Mutating a minibinder against an IS200/IS605 family transposase

The target, a transposase from a Planctomycetota bacterium or possibly one domain of it, has the sequence: MAHTKTRLLVHLVFATKDRSAIITPAVKPKLEGYMVGILDNMRVHLHRLNSVADHTHLLIDLPATIAMAELVNKLKANSSRLMNEALRGSKFAWQRGYGGFSISQNHVDLVVEYIKAQEEHHRKVTLKEELERLLEKYDFVGDPEFSGG

The starting binder, a helical protein of 68 residues, has the sequence: MSLYEKLHEEFYEFAQKNPKKAMDLLNKADKKEGGSDGFEEMFKEMSAKGLLSKKGQKLFEEMMKELQ

Backbone model:
């Protein structure tokens, strides 16, 4: 709608099934190309995407017309289907759940650089440690099931 | 940073600007290869169609030398 303007910046994180290291260097460009195309079809603006072996980070603008759960479900369902068609006999699956963290406009560049540096970051910090820091930073109540189950 | 990682970043930047064409290239490469190595075929097509930046073309040429 041309009458509604929103700026809802969300840092999304979600993992492969059982945290399997299935996003290899050969798989990564294909997966990320599909995800960019899927987001474009949903008219979701993508600031940055980067995947490592067992999880992916995105910074997006969440449209006012789409529930975040619906966006993530469609992104996961369509990317896994396309990957399974492309990989022949290798299974690609996402774990249930995701982390979603709103950010201010002033932090876009910082979050983009954080996302771009994920390979280096995870030489030092496990996914579990990263998720614990994000949950602590955003003061979540209770324990989410995002840890990859 | 490996040559493969540099080429992936080049493709990511292309896909951000040309998402529909990037999807078409990925799907076409998959049909031709029938498998996981369509990345090289995709870059061959991009080079032939003049879709690579100057940097991307140089990286592609380096990749092709390593495959010889």
């Amino acid at each position: 709608m041309a009458h509604t303007k929103t700026r809802l910046l969300v840092h999304l994180v979600f993992a492969t099934k059982d945290r399997s290291a299935i996003i290899t260097p050969a798989v990564k460009p294909k997966l990320e190309g599909y995800m960019v195309g899927i987001l474009d079809n949903m008219r979701v603006h993508l600031h940055r995407l980067n995947s490592v072996a067992d999880h992916t980070h995105l910074l997006i603008d969440l449209p006012a017309t789409i529930a975040m759960a619906e966006l993530v479900n469609k992104l996961k369902a369509n990317s896994s289907r396309l990957m399974n068609e492309a990989l022949r006999g290798s299974k690609f699956a996402w774990q249930r759940g995701y982390g979603g963290f709103s950010i201010s406009q002033n932090h876009v560049d910082l979050v983009v650089e954080y996302i771009k540096a994920q390979e280096e970051h995870h030489r030092k910090v496990t996914l579990k440690e990263e998720l614990e820091r994000l949950l602590e930073k955003y003061d979540f109540v209770g324990d989410p099931e995002f840890s990859g189950g | 940073m490996s040559l493969y990682e540099k080429l992936h970043e080049e493709f990511y930047e292309f896909a951000q600007k040309n998402p529909k064409k990037a999807m078409d290239l990925l799907n076409k490469a998959d049909k031709k290869e029938g498998g996981s190595d369509g990345f090289e075929e995709m870059f061959k097509e991009m080079s032939a169609k003049g879709l690579l930046s100057k940097k991307g073309q140089k990286l592609f040429e380096e990749m092709m030398k390593e495959l010889q």

The site centers on a target helix that presents Pro29, Lys30, Glu32, Gly33, Tyr34, Val36, Gly37 and Asp40. Around it, the target offers a strand bearing Arg48 and Leu49, another helix bearing Ala86, and the loop residues Pro25, Ala26, Leu46 and Arg88. The binder's first helix spans the central helix and the strand, its second runs along the central helix, and its third reaches target Pro29.

All structures and binding effects described here are computed, not measured. Each candidate is made by mutating the best binder so far, called the baseline.

1. The variant with phenylalanine in place of Leu26 is predicted to be a severely compromised binder. In the starting design, this second-helix leucine rests against target Lys30, Gly33 and Tyr34, whereas the variant cannot be placed reliably on the target. A glycine lets a partner come close to the helix backbone, and the larger, rigid ring probably does not fit so near it.

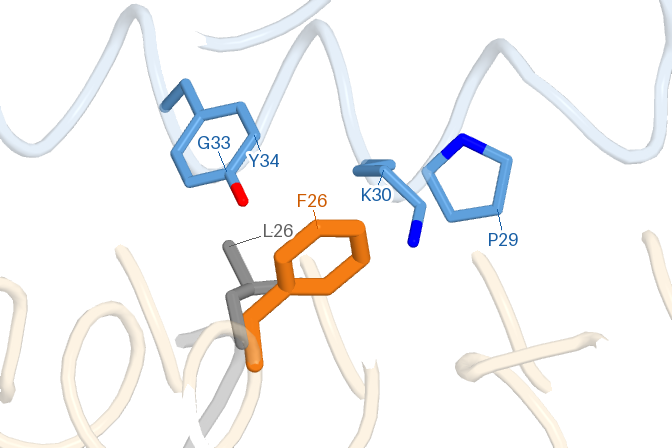
Phenylalanine in place of Leu26, overlaid on the earlier design's pose, with the old side chain gray, the new one orange, and target Pro29, Lys30, Gly33 and Tyr34 blue. Here and below, any dashes link polar atoms that lie close in one sampled model; a bond that most other predictions lack is treated as absent in the text.

2. A candidate with isoleucine in place of Met23 is expected to bind far more weakly than the baseline. The methionine lies over target Tyr34 and Gly37, and no dependable complex emerges once it is replaced. Both side chains are hydrophobic, so shape is the likely cause: isoleucine branches near the backbone and lacks methionine's flexible reach.

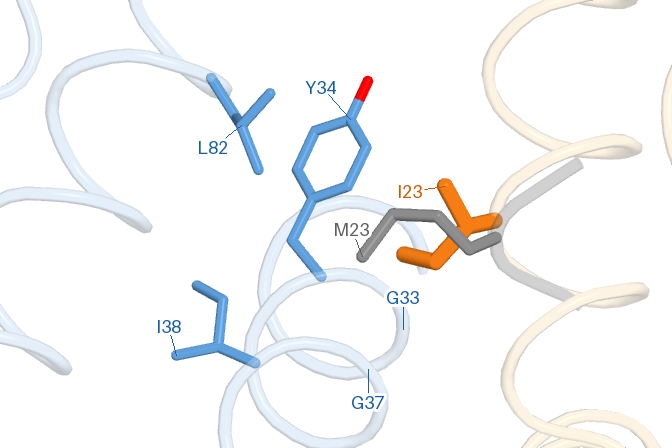
Isoleucine in place of Met23, with target Gly33, Tyr34, Gly37, Ile38 and Leu82.

3. Once aspartate is put in place of Glu9, the predicted interaction is badly undermined. The glutamate forms a salt bridge from the first helix to target Arg48, while the variant has no well-defined binding position. Aspartate keeps the charge but is a methylene shorter, which suggests that the bridge depends on length.

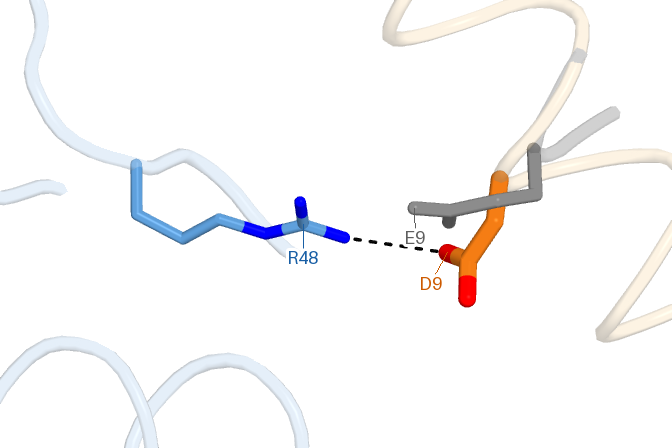
Aspartate in place of Glu9, with target Arg48.

4. The variant with methionine in place of Gln16 is modelled as an improved binder and becomes the baseline. Glutamine touches target Leu46 and hydrogen bonds to its backbone. Methionine gives up that bond but packs against both Leu46 and Val36 of the target, a nonpolar patch that plausibly prefers a nonpolar partner. Binder Glu13 also gains a salt bridge to target Arg48.

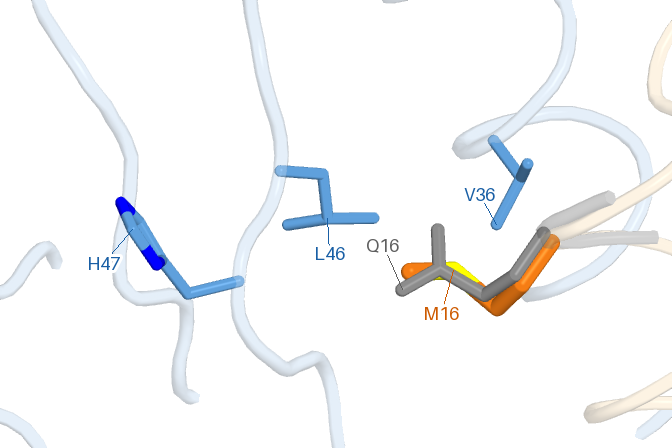
Methionine in place of Gln16, with target Val36, Leu46 and His47.

5. With tryptophan in place of Tyr12, the candidate is computed to bind much more weakly than the baseline. The tyrosine lies against target Arg48 and Leu49 and hydrogen bonds to the latter's backbone. The tryptophan variant finds no convincing bound arrangement, perhaps because the indole is bulkier and has no hydroxyl to offer the strand.

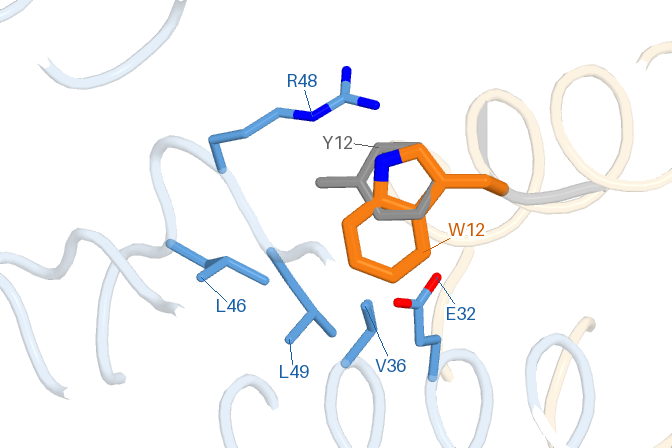
Tryptophan in place of Tyr12, overlaid on the earlier design's pose, with target Glu32, Val36, Leu46, Arg48 and Leu49.

6. Once arginine stands in place of Glu13, the modelled interaction is weakened. The salt bridge to target Arg48 disappears, and the new arginine finds no lasting partner. Binder Tyr12 also loses its packing against target Leu49. Turning an attractive charge pair into a repulsive one is the likely cost.

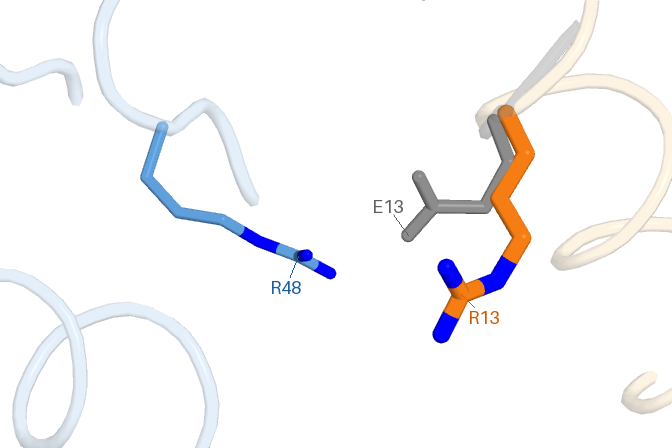
Arginine in place of Glu13, with target Arg48.

7. The variant with serine in place of His8 and isoleucine in place of Glu40 is predicted to be an improved binder, and both mutations enter the baseline. Histidine touches target Lys28 and Pro29 and hydrogen bonds to target Glu32, whereas serine keeps only the proline contact. Binder position 40 has no persistent contact before or after. Elsewhere, backbone hydrogen bonds appear from binder Asp30 to target Arg88 and from binder Gly35 to target Ala86. The small serine may let the binder settle better, but the effects of the two mutations cannot be separated.

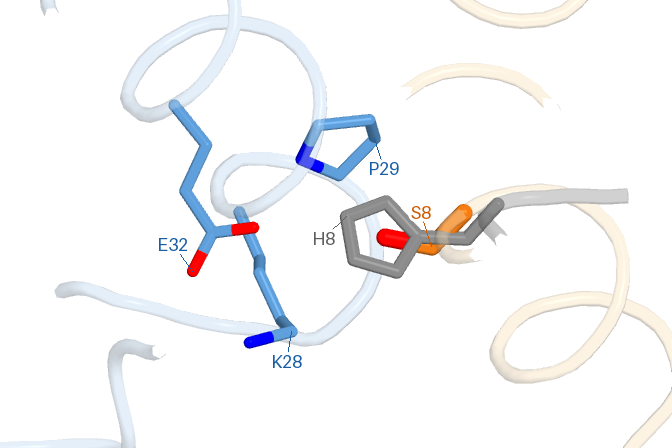
Serine in place of His8, with target Lys28, Pro29 and Glu32.

8. A candidate with glutamate in place of Lys20 and arginine in place of Phe39 is expected to bind far more weakly than the baseline. The lysine's salt bridge to target Asp40 gives way to neighboring negative charges. The arginine lies against target Ala26, whereas the phenylalanine covers target Pro29. Binder Tyr4 also leaves target Pro25, and binder Gly35 loses its hydrogen bonds to target Lys30 and Ala86. Repulsion, lost hydrophobic packing or both could be responsible.

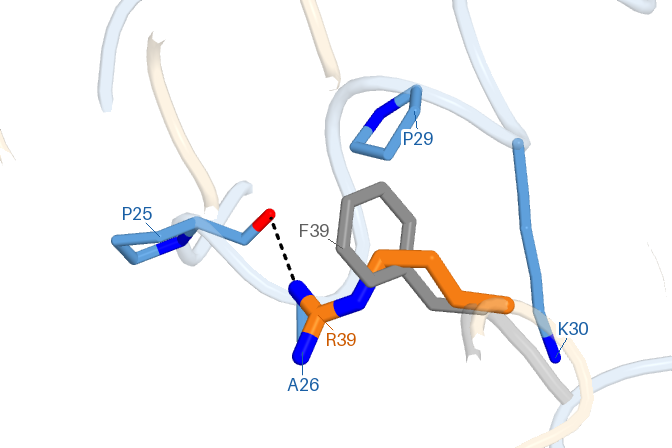
Arginine in place of Phe39, with target Pro25, Ala26, Pro29 and Lys30.

9. When tryptophan is put in place of Tyr12 again, now on the updated baseline, the predicted interaction is severely undermined. Tyrosine still packs on the target strand and bonds to its backbone at Leu49, and tryptophan again yields no trustworthy complex. The changes at binder positions 8 and 40 evidently do not make the larger ring acceptable.

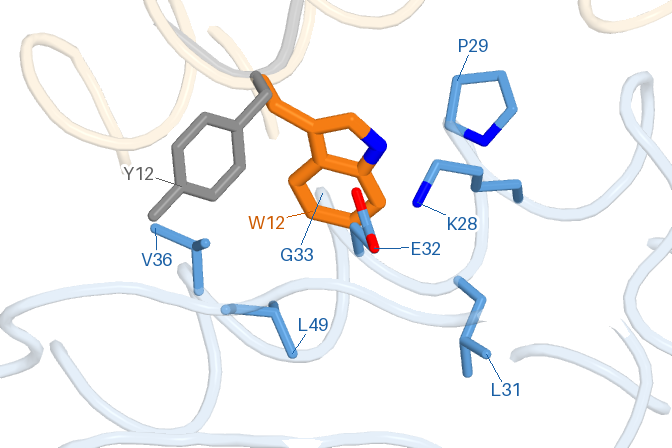
Tryptophan in place of Tyr12, overlaid on the earlier design's pose, with target residues including Pro29, Glu32, Gly33, Val36 and Leu49.

10. The variant with asparagine in place of Ser8 and leucine in place of Gly38 is modelled as a compromised binder. Asparagine retains the contact with target Pro29 and adds a hydrogen bond to the backbone of target Pro25. Leucine packs against target Lys30, which the glycine only grazes. Binder Phe11, Phe39 and Met42 gain contacts with target Gly33, Ala26 and Pro29, respectively, but binder Gly35 loses its bonds to target Lys30 and Ala86. Either larger side chain may shift the binder unfavorably, so added contacts need not mean a better design.

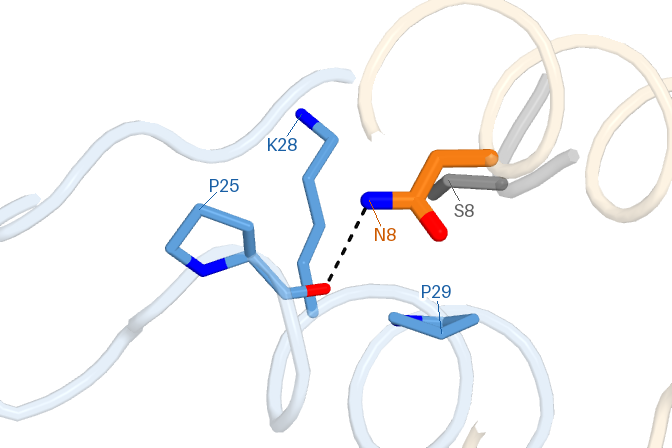
Asparagine in place of Ser8, with target Pro25, Lys28 and Pro29.

11. With arginine in place of Lys31, the candidate is computed to bind about as strongly as the baseline, which keeps its lysine. Both residues make a backbone hydrogen bond to target Arg88. Such a bond should be largely indifferent to an exchange between long, positive side chains.

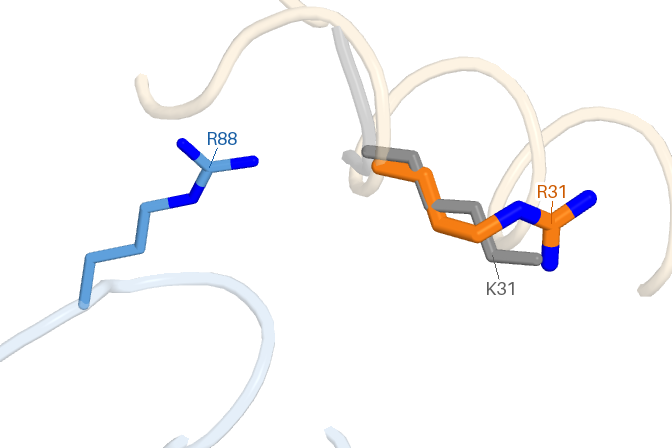
Arginine in place of Lys31, with target Arg88.

12. Once leucine is put in place of Phe39, the predicted interaction is strengthened, and the mutation is carried forward. Both side chains reach from the third helix to target Pro29. Binder Tyr4 loses contact with target Pro25, and binder Gly35 loses its bond to target Ala86. Leucine may fit the proline more comfortably, but the contacts do not explain the gain.

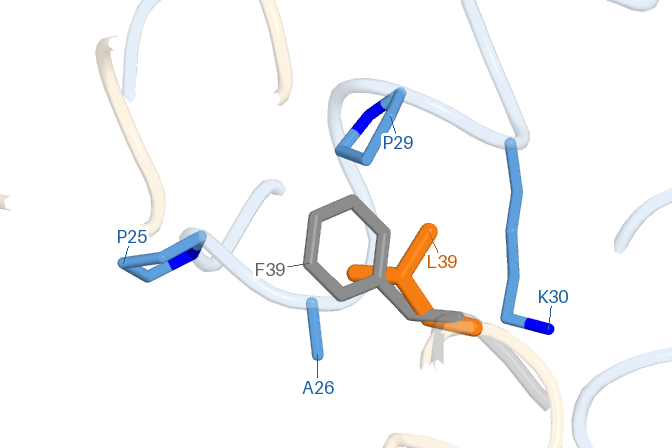
Leucine in place of Phe39, with target Pro25, Ala26, Pro29 and Lys30.

13. The variant with tyrosine in place of Pro19 and tryptophan in place of Asp30 is predicted to be a greatly compromised binder. The proline rests against target Asp40. The aspartate forms a salt bridge with target Lys30, hydrogen bonds to target Tyr34, touches target Ala86 and makes a backbone hydrogen bond to target Arg88. With both aromatics present, the binder's placement becomes uncertain. Added bulk at either position, or loss of the carboxylate, could account for this.

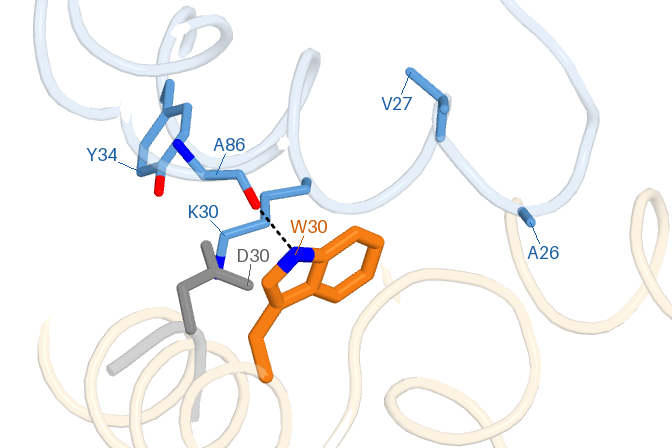
Tryptophan in place of Asp30, with target Ala26, Val27, Lys30, Tyr34 and Ala86.

14. A candidate with valine in place of Ala29 and glutamate in place of Ser47 is expected to bind more strongly than the baseline, and replaces it. Neither position keeps a steady hold on the target, before or after. Binder Tyr4 regains target Pro25, while hydrogen bonds from binder Asn27, Asp30 and Gly35 to target Tyr34, Arg88 and Lys30, respectively, are lost. These changes offer no clear explanation, and either mutation might act indirectly through the binder's fold.

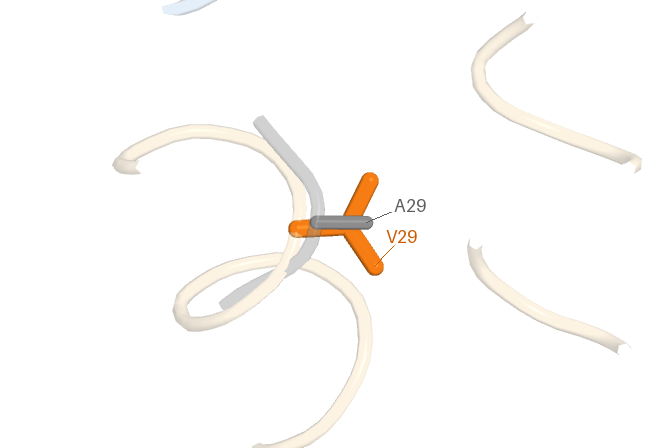
Valine in place of Ala29, with no target residue near enough to be drawn.

15. Once glutamine stands in place of Tyr12, the modelled interaction is sharply weakened. Glutamine preserves the hydrogen bond to the backbone of target Leu49 and adds others to target Glu32 and Arg48. However, the ring's packing against the strand is gone, as is the salt bridge from binder Glu9 to target Arg48. Taken with the tryptophan results, this suggests that the position needs tyrosine's particular combination of ring size and polar tip.

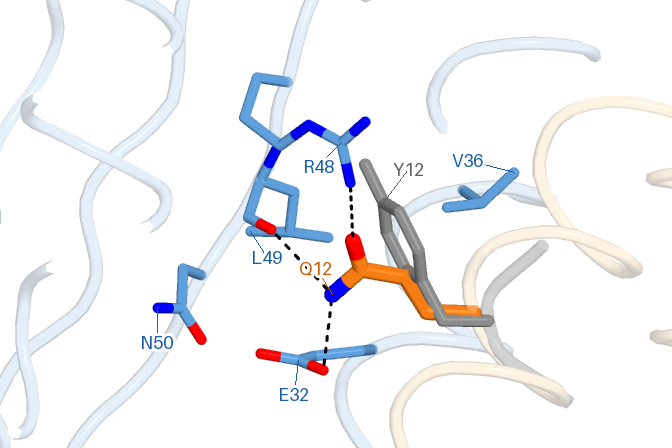
Glutamine in place of Tyr12, with target Glu32, Val36, Arg48, Leu49 and Asn50.

16. The variant with glutamine in place of Ser8 is computed to be a poorer binder. It trades serine's contact with target Pro29 for packing against target Lys28 and a hydrogen bond to the backbone of target Pro25. Binder Asp30 also recovers its backbone bond to target Arg88. A preference for a small residue at position 8 would explain the result, and agrees with the histidine and asparagine comparisons, although each of those involves a second mutation.

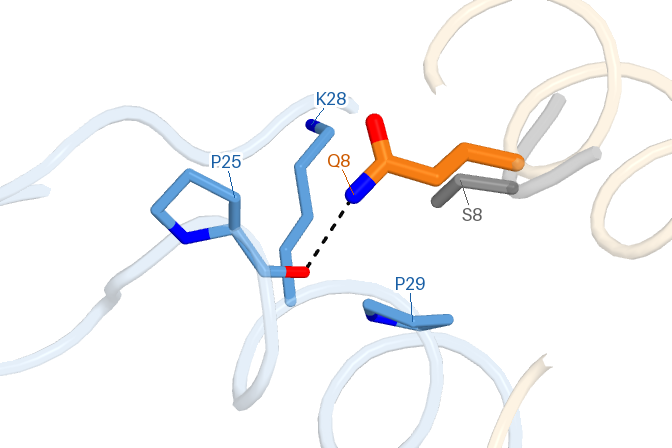
Glutamine in place of Ser8, with target Pro25, Lys28 and Pro29.

17. With valine in place of Ala15, the candidate is predicted to bind far more weakly than the baseline. Alanine only brushes target Gly33 and Val36, while valine presses against both, and binder Tyr4 gains a hydrogen bond to the backbone of target Pro25. The closer contact probably reflects crowding, in a gap suited to little more than a methyl group.

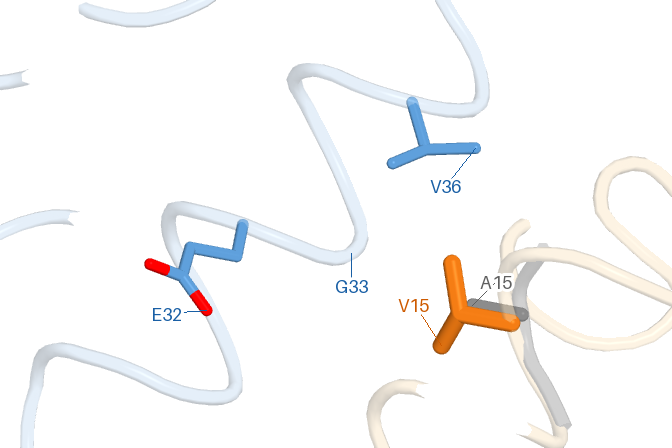
Valine in place of Ala15, with target Glu32, Gly33 and Val36.

18. Once methionine is put in place of Ala15, the computed interaction is heavily undermined. Alanine's light touch on target Gly33 and Val36 gives way to a binder with no reliable docking position. Since flexible methionine and branched valine both fare badly, size is the likely limit.

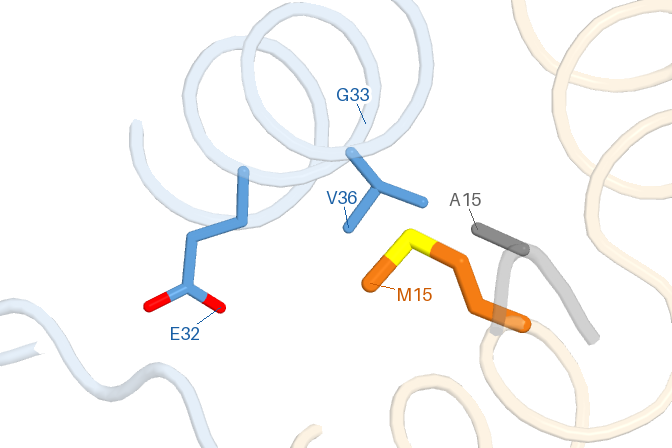
Methionine in place of Ala15, with target Glu32, Gly33 and Val36.

The best design is candidate 14, which is predicted to bind far better than the starting design and has a confidently modelled interface. It carries serine in place of His8, methionine in place of Gln16, valine in place of Ala29, leucine in place of Phe39, isoleucine in place of Glu40 and glutamate in place of Ser47.

Its sequence is: MSLYEKLSEEFYEFAMKNPKKAMDLLNKVDKKEGGSDGLIEMFKEMEAKGLLSKKGQKLFEEMMKELQ

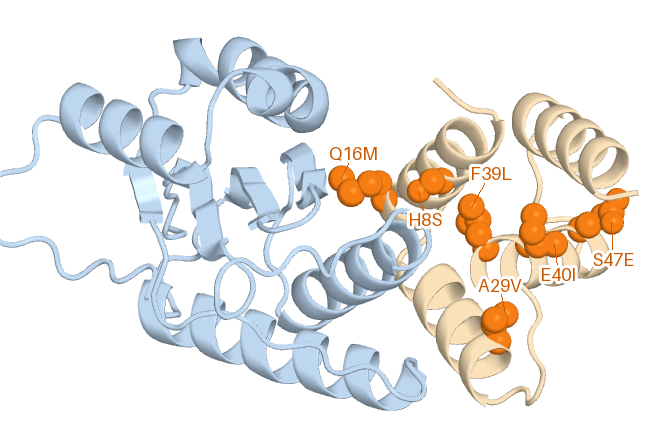
The whole final complex, with the target pale blue, the binder pale orange and the side chains that differ from the start as orange spheres.

Against this target, the predictions favor closely fitted nonpolar side chains along the central helix. Binder Met23 and Leu26 cover the surface around target Gly33, Tyr34 and Gly37, binder Met16 meets target Val36 and Leu46, and binder Leu39 rests on target Pro29. At the strand, they favor tyrosine at binder position 12 and glutamates at positions 9 and 13 to pair with target Arg48. Binder positions 8 and 15 are best kept small, as serine and alanine.

Binder Lys20 and Asp30 complement target Asp40 and Lys30 and appear worth keeping, as does binder Pro19, although each is changed only alongside another mutation. Binder Val29, Ile40 and Glu47 make no lasting target contact, and their individual value is unknown. The predictions disfavor added bulk at binder positions 12, 15 and 26, branching near the backbone at 23, a shorter acid at 9, a positive charge facing target Arg48, and giving up the tyrosine ring at 12 for extra hydrogen bonds.